# Nanobody contacts with a DUF1476 domain-containing protein

The target is a DUF1476 domain-containing protein from Roseobacteraceae.

Target sequence: MSVLKQRKQSMETKFARDGELEFHARIRAFRSLAAWARSENGGTSADEEAFVKALIREDMRQPGDEAALAVARDHLGGLVEDARLRAKLEEFTRDARSAAMLAKAS

Starting nanobody, numbered sequentially along the chain: QVQLVESGGGLVQAGASLRLSCAASGSTFSSSSGHSGWYRQAPGKQRELVAAIRLSNGRSNYADSVKGRFTISRDRAKNMVYLQMNSLKPEDTAVYYCNFRRLPNGSRYISWGQGTQVTVSS

Modelled complex:
Amino acid sequence: MSVLKQRKQSMETKFARDGELEFHARIRAFRSLAAWARSENGGTSADEEAFVKALIREDMRQPGDEAALAVARDHLGGLVEDARLRAKLEEFTRDARSAAMLAKAS
Amino acid sequence: QVQLVESGGGLVQAGASLRLSCAASGSTFSSSSGHSGWYRQAPGKQRELVAAIRLSNGRSNYADSVKGRFTISRDRAKNMVYLQMNSLKPEDTAVYYCNFRRLPNGSRYISWGQGTQVTVSS
């Protein structure tokens, strides 16, 4: 087995795991966003879970922050301004990526 | 199908008050899930949020231009949502629309009324 073949296999495995980490971080960010939205709108745990499912569904159809923000805007029904929604999604995305990196290192 | 009917619009002088009402079919506003709001559209402008309310707990939000002058409220027993408009200005002239968004898929289940005209003369 050549060193080049071993390096190629290691890189391909790391790439697949990095994709899994990014997906898990995205889901964690959505769950954090939904928990925060519940604190803003006073909704139930059922409302929160339905919002997470809507976020995931739309993200799979049309990845990117604008699709997620549209779902959040509809969920909050005008109770929170767009600039604040965007800031929170960015914050939770950063936090989720940091958390995923720490879990991987341990 | 949800039906919404706005009423209470009219022609008034600057500084006057009006109260808009939004009547809903069935038990739309008496349910524990969803949001209602008032939006307005002046000629040549896009529809803009005026006020929003979560029906289950009454938590509300207002456009900056109406804060302190307008109050949104709901009466779940009467299946009604209201907009009290005080200290009206000519800039408040618009067609006012009531809406309802059903959770959890608010964008998919948005209902609108036909609107009521508010005209504020100087």

All structures and outcomes here are computed predictions, and none has been checked by experiment.

## The CDR1 and CDR3 loops

What does S33N+N105E+S107R do to a starting binder with no reliable pose, and so no defined contacts? The modelled interface improves greatly, and this mutant becomes the running best. In CDR1, Asn33 hydrogen-bonds to target Asp47, while Glu105 and Arg107 in CDR3 make no lasting contact. The new bond may help, but no single change can be credited.

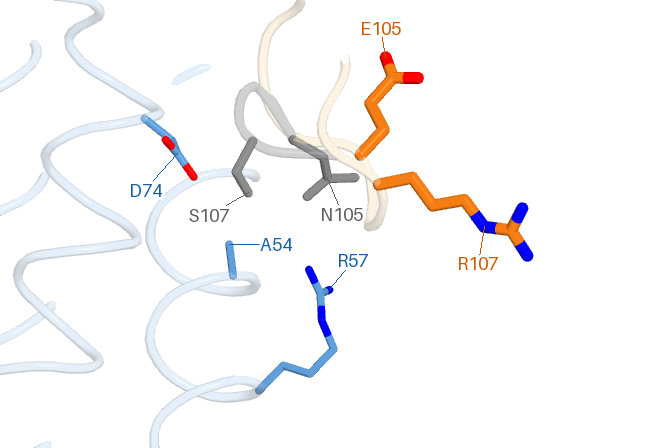
N105E and S107R are shown with old side chains in gray, new ones in orange, and target Ala54, Arg57 and Asp74 in blue. These views use one predicted model apiece and draw its polar contacts as dashes; some don't hold up in repeat predictions, and the text doesn't count them.

Leu103 in CDR3 rests against target His75, so what follows from L103F? The mutant comes out about level in the prediction and is not kept. The ring reaches target Ala54, Val71, Asp74 and His75, and the backbone of binder Glu105 bonds to target Arg57. These added contacts bring no clear benefit here.

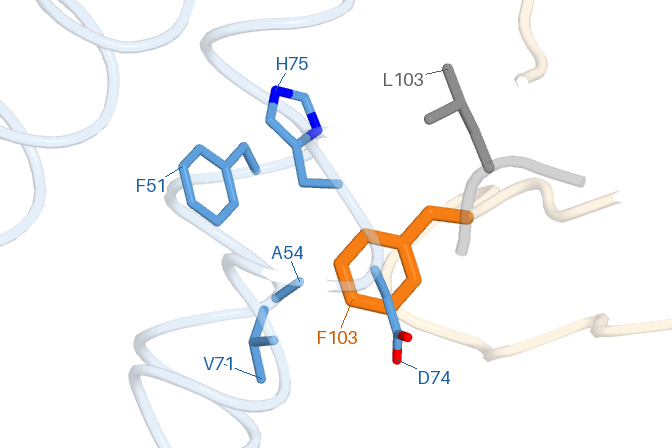
L103F is shown with target Phe51, Ala54, Val71, Asp74 and His75.

## Arginines facing the target's Asn41, Asp47 and Asp74

Arg54 in CDR2 touches target Asn41 and forms a salt bridge with Asp47, Arg101 in CDR3 pairs with target Asp74, and Leu103 meets His75. How does R54N+R101K+L103F fare? It underperforms badly in silico, with no reliable pose. Since L103F alone is tolerated, suspicion falls on the arginine changes, which this mutant cannot separate.

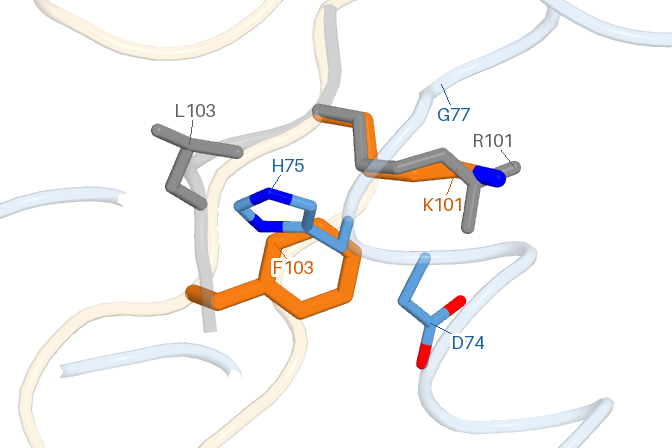
L103F and R101K are laid onto the earlier pose beside target Asp74, His75 and Gly77.

What about R59S, at a CDR2 arginine that lies against target Asn41 and hydrogen-bonds to the backbone of Ser39 and Glu40? The modelled interface deteriorates sharply. No dependable pose remains, probably because serine is too short to reach the backbone carbonyls that arginine can engage.

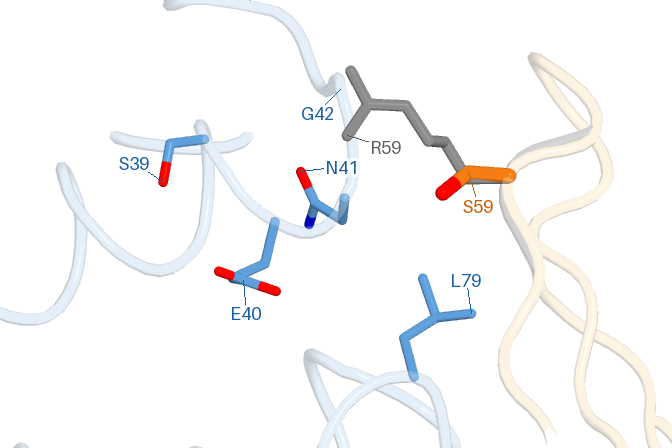
R59S is laid onto the earlier pose near target Ser39, Glu40 and Asn41.

How does R101H affect a position that both packs against and pairs with target Asp74? The mutant comes out far behind in the prediction. His101 still touches Asp74, but the salt bridge is gone. Histidine is shorter and mostly neutral, which suggests that touching this carboxylate is a poor substitute for pairing with its charge.

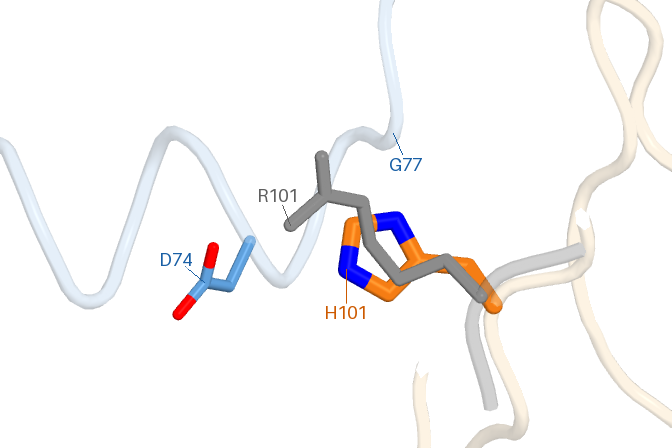
R101H is shown with target Asp74 and Gly77.

What happens with R54Q, where the binder's arginine touches target Asn41 and pairs with Asp47? This mutant underperforms by a wide margin in silico. The pose shifts, and Gln54 bonds to the Asn41 backbone while contacting Asn41 and Leu79. Binder Ala52 also reaches target Leu79, but binder Arg59 stops packing against Asn41. The new contacts apparently cannot repay the lost salt bridge.

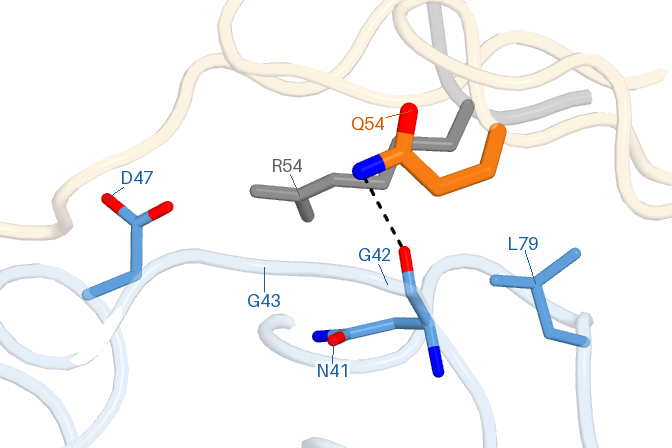
R54Q is shown with target Asn41, Asp47 and Leu79.

And R54H, which sets a ring in place of the same arginine beside target Asn41 and Asp47? The modelled interface deteriorates severely, leaving no trustworthy pose. Like glutamine, histidine lacks arginine's reach and dependable positive charge, a likely reason for both results.

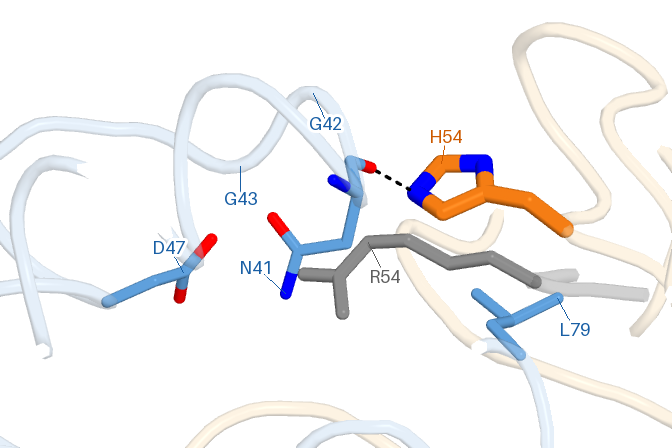
R54H is shown with target Asn41, Gly42, Gly43 and Asp47.

Arg108 in CDR3 also packs against target Asp74 and pairs with it. What does R54K+L103Y+R108G do, given that Arg54 pairs with Asp47 and Leu103 touches His75? It comes out far behind in the prediction, without a settled pose. Lysine keeps the charge but may not reproduce arginine's hydrogen-bond geometry, though either other change could be responsible.

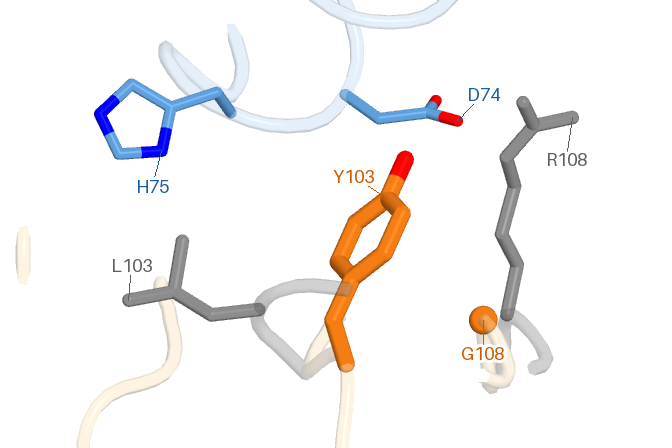
L103Y and R108G are laid onto the earlier pose beside target Asp74 and His75.

## CDR1, CDR3 and the target's His75–Leu79 stretch

Pro104 in CDR3 has no lasting contact with the target, so what does P104T do? The mutant performs about the same in silico and is set aside. Thr104 makes no stable contact either, and the loop seems not to need proline's rigidity.

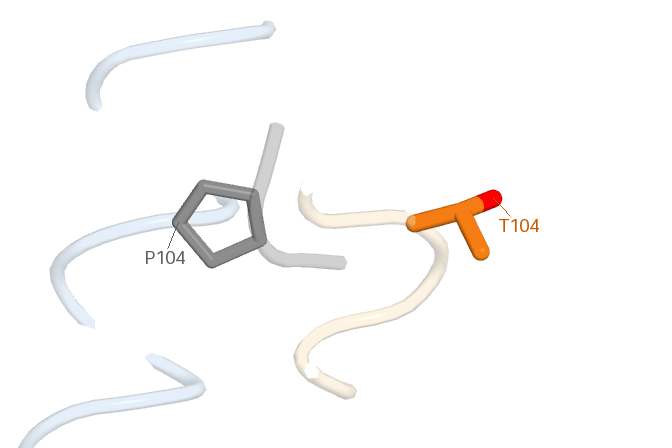
P104T is shown with the old binder laid onto the new pose and no target residue close enough to draw.

His35 in CDR1 bonds to the target's Leu76 backbone and lies against Leu76, Gly77 and Leu79. Ser60 in CDR2 grazes Leu79, and Arg102 in CDR3 has no stable contact. How does H35F+S60T+R102V compare? The modelled interface deteriorates drastically, and no reliable pose emerges. Phenylalanine is bulkier than histidine and lacks its polar nitrogens, which may matter against this backbone, but the change is not isolated.

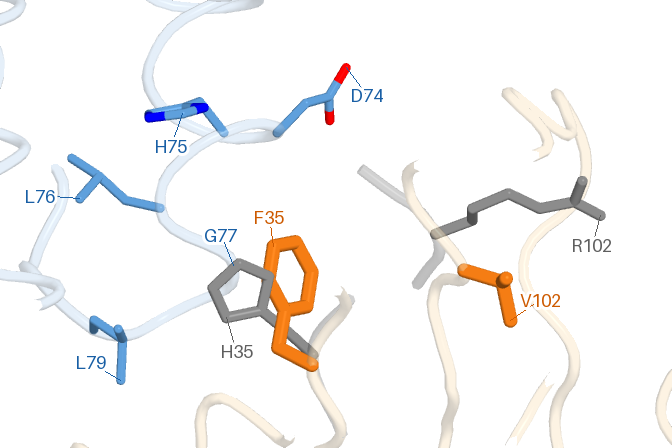
H35F and R102V are laid onto the earlier pose near target Asp74, His75, Leu76, Gly77 and Leu79.

What comes of G34S, at a CDR1 glycine with no persistent target contact? The mutant outperforms the running best in silico and replaces it. Ser34 has no lasting contact either, and the hydrogen bonds from binder Asn33 to target Asp47 and from binder His35 to the Leu76 backbone disappear. The contacts do not explain the gain, although serine might restrain a flexible loop.

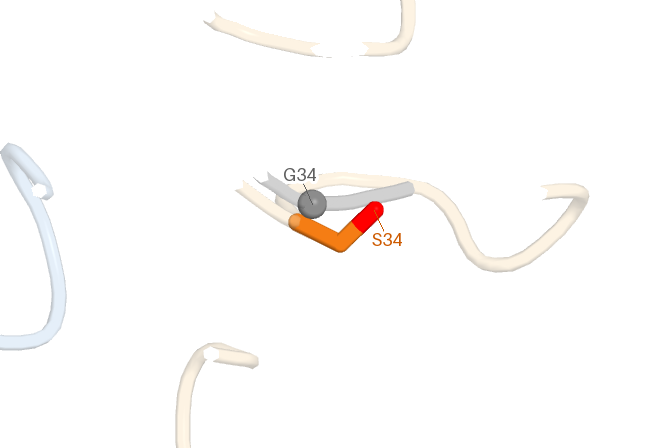
G34S is shown with no target residue close enough to draw.

Binder His35 still lies against target Leu76, Gly77 and Leu79, Ile53 in CDR2 brushes Leu79, and Pro104 has no stable contact. Where does H35D+I53V+P104I land? It falls far behind in the prediction. In a shifted pose, Asp35 keeps only Leu79, Val53 still brushes it, and Ile104 grazes target Asp47. Binder Arg54 and Arg101 lose their salt bridges, though Arg101 gains a bond to the Asp74 backbone, and Leu103 leaves His75. A carboxylate may suit the leucine-lined patch poorly, but the other changes could contribute.

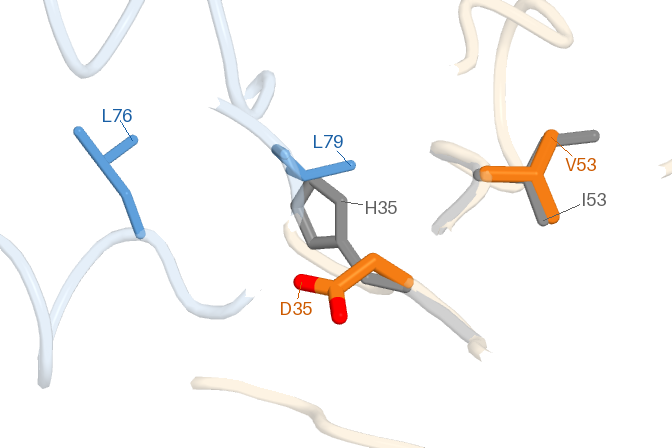
H35D and I53V are shown near target Leu76 and Leu79, with the old binder laid onto the new pose.

What is the effect of R101Y on the binder arginine that touches and pairs with target Asp74? The mutant underperforms heavily in silico and has no dependable pose. Tyrosine can donate a hydrogen bond but carries no charge, so this again points to the salt bridge.

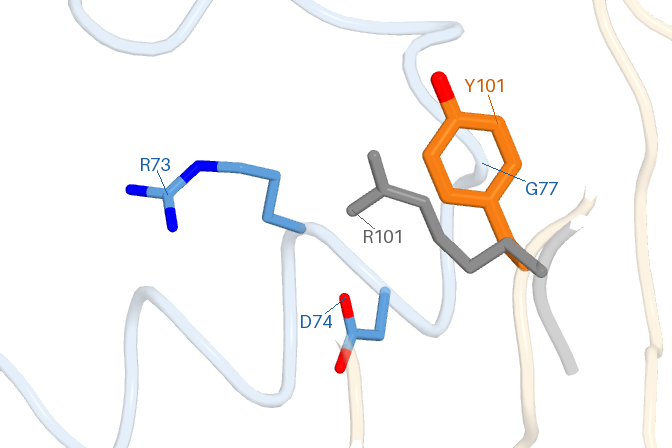
R101Y is shown with target Arg73, Asp74 and Gly77.

With Ser34 now in the binder and Leu103 still against target His75, how does L103F fare? The modelled interface improves, and this mutant becomes the running best. Phe103 contacts target Phe51, Ala54, Val71, Asp74 and His75, while binder Arg108 lets go of Asp74. The ring probably fills this partly hydrophobic patch better, now reaching Phe51. The same change made no difference with Gly34, so its value seems to depend on context.

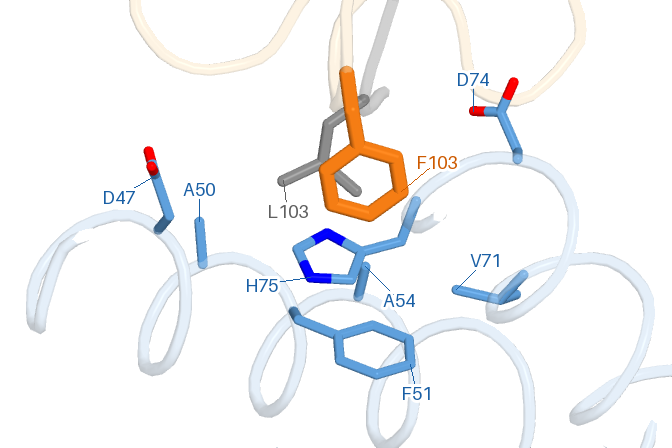
L103F is shown with target Phe51, Ala54, Val71, Asp74 and His75.

## Loop residues around the target's Asn41 and Asp74

Gly106 in CDR3 skims target Asp74, while Ser36 in CDR1 and Ile110 in CDR3 make no lasting contact. What does S36A+G106A+I110V do? It comes out far behind in the prediction. None of the new residues holds a target contact, the pose shifts, and binder Leu49 leaves target Gly78. The changes may alter how the loops are supported, but the contacts do not identify a culprit.

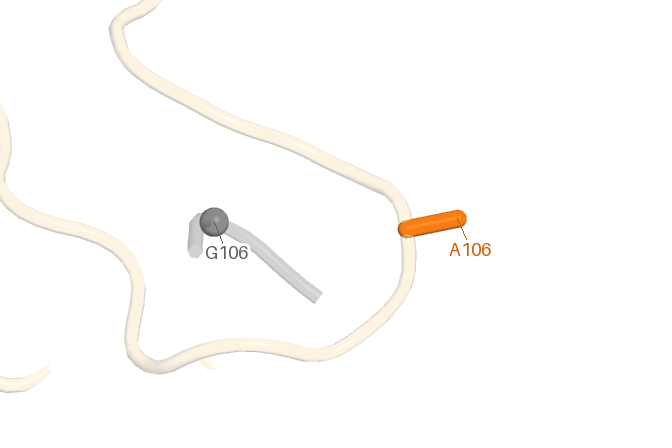
G106A is shown with the old binder laid onto the new pose and no target residue close enough to draw.

Binder Arg59 bonds to the target's Ser39 and Glu40 backbone and touches Asn41, Arg101 pairs with Asp74, and Arg108 currently has no stable contact. How does R59M+R101Y+R108Q perform? It underperforms in silico. Met59 rests against Glu40 and Asn41 without the hydrogen bonds, Tyr101 touches Asp74 and bonds to the Asp74 and Gly77 backbone, and Gln108 stays free. Binder His35 gains a bond to the target's His75 backbone but leaves Leu76 and Leu79. Tyrosine can thus be accommodated in this setting, yet the new contacts seem to replace the arginines' interactions only in part.

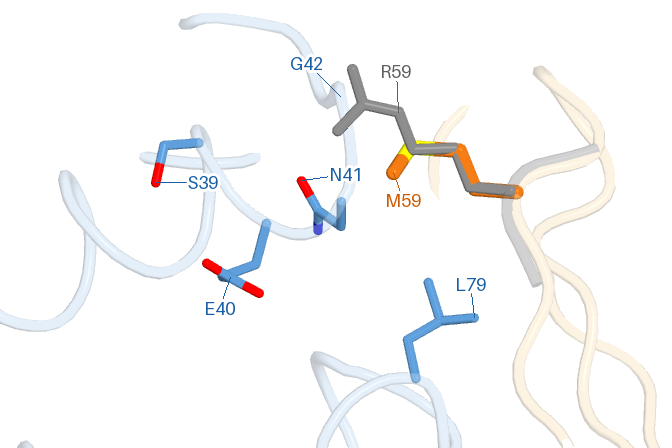
R59M is shown with target Ser39, Glu40 and Asn41.

Asn57 in CDR2 hydrogen-bonds to the backbone of target Asn41, so what follows from N57F? The modelled interface deteriorates steeply, with no reliable pose left. A phenyl ring cannot make that bond and may crowd the target's adjoining glycine loop.

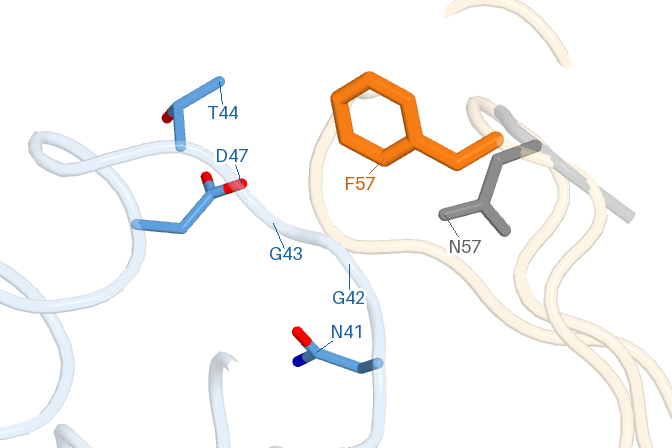
N57F is shown with target Asn41, Gly42, Gly43 and Thr44.

What does F103N do where the binder's ring covers target Phe51, Ala54, Val71, Asp74 and His75? The prediction is essentially unchanged, and the running best keeps Phe103. Asn103 only grazes Asp74 and His75, but binder Arg108 regains its packing and salt bridge with Asp74. That recovery may offset the lost ring contacts, so an aromatic residue appears not to be essential.

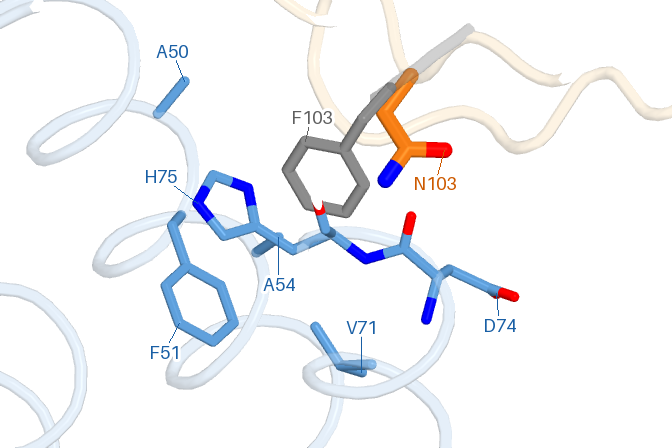
F103N is shown with target Phe51, Ala54, Val71, Asp74 and His75.

In CDR3, Arg102 and Pro104 have no lasting target contact, and Gly106 skims Asp74. How does R102L+P104T+G106A compare? It comes out ahead in the prediction and is kept. Leu102 and Ala106 hold no target contact, and Thr104 grazes target Ala50. Binder Glu105 now packs against target Lys53 and forms a salt bridge with it, while Arg108 pairs with Asp74 alongside the retained Phe103. The changes probably reshape the loop so that its charged residues find partners, though none can be credited alone.

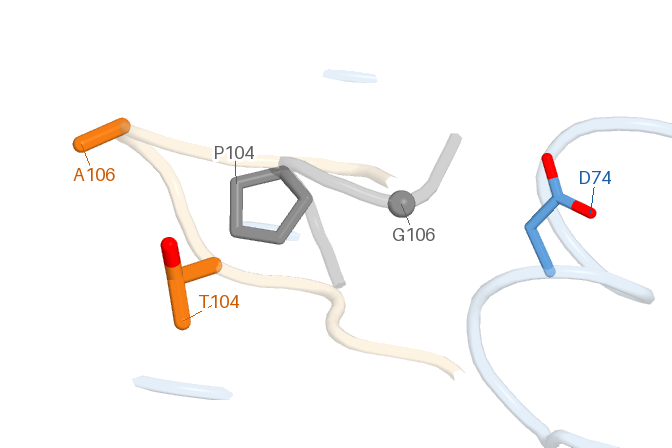
P104T and G106A are shown with target Asp74.

## The interface as a whole

The best design overall carries S33N+G34S+R102L+L103F+P104T+N105E+G106A+S107R. It far outperforms the start in silico and has a confidently predicted interface.

Its sequence is: QVQLVESGGGLVQAGASLRLSCAASGSTFSSSNSHSGWYRQAPGKQRELVAAIRLSNGRSNYADSVKGRFTISRDRAKNMVYLQMNSLKPEDTAVYYCNFRLFTEARRYISWGQGTQVTVSS

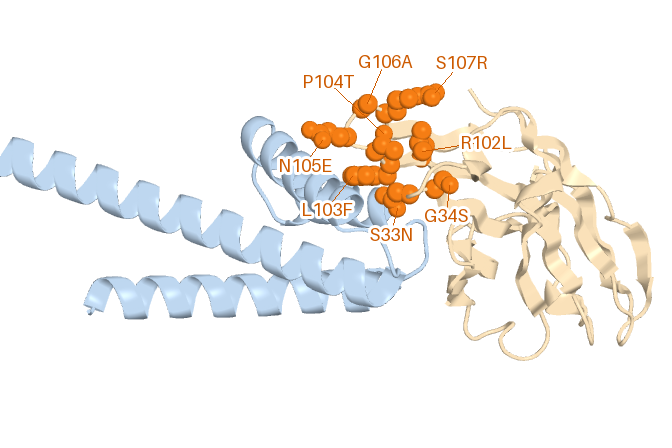
The whole final complex has the target in pale blue, the binder in pale orange, and side chains that differ from the start as orange spheres.

The predictions favor long, positively charged side chains facing the target's aspartates: binder Arg54 at Asp47 and Arg101 at Asp74, with Arg108 as a more dispensable partner for Asp74. They also favor hydrogen-bond donors along the target's Ser39–Asn41 backbone, supplied by binder Arg59 and Asn57.

In CDR1 of the final model, His35 lies against target Leu76, Gly77 and Leu79, Ser32 bonds to Asp47, and Asn33 touches Asp47 and bonds to His75. Ser34 is favored over glycine despite making no lasting contact. In CDR2, Ala52 and Asn61 meet the target's Gly78–Leu79 segment. In CDR3, Phe103 covers the patch around target Phe51, Ala54 and Val71, although asparagine does about as well in the setting tried, and acidic Glu105 complements target Lys53.

The predictions argue against neutral replacements for binder Arg54 or Arg101, a short side chain at 59, and a bulky nonpolar one at 57. Replacing His35 also looks risky, though it is only tried alongside other changes. The middle of CDR3 offers more freedom, but even conservative changes at positions with little target contact can together shift the modelled pose.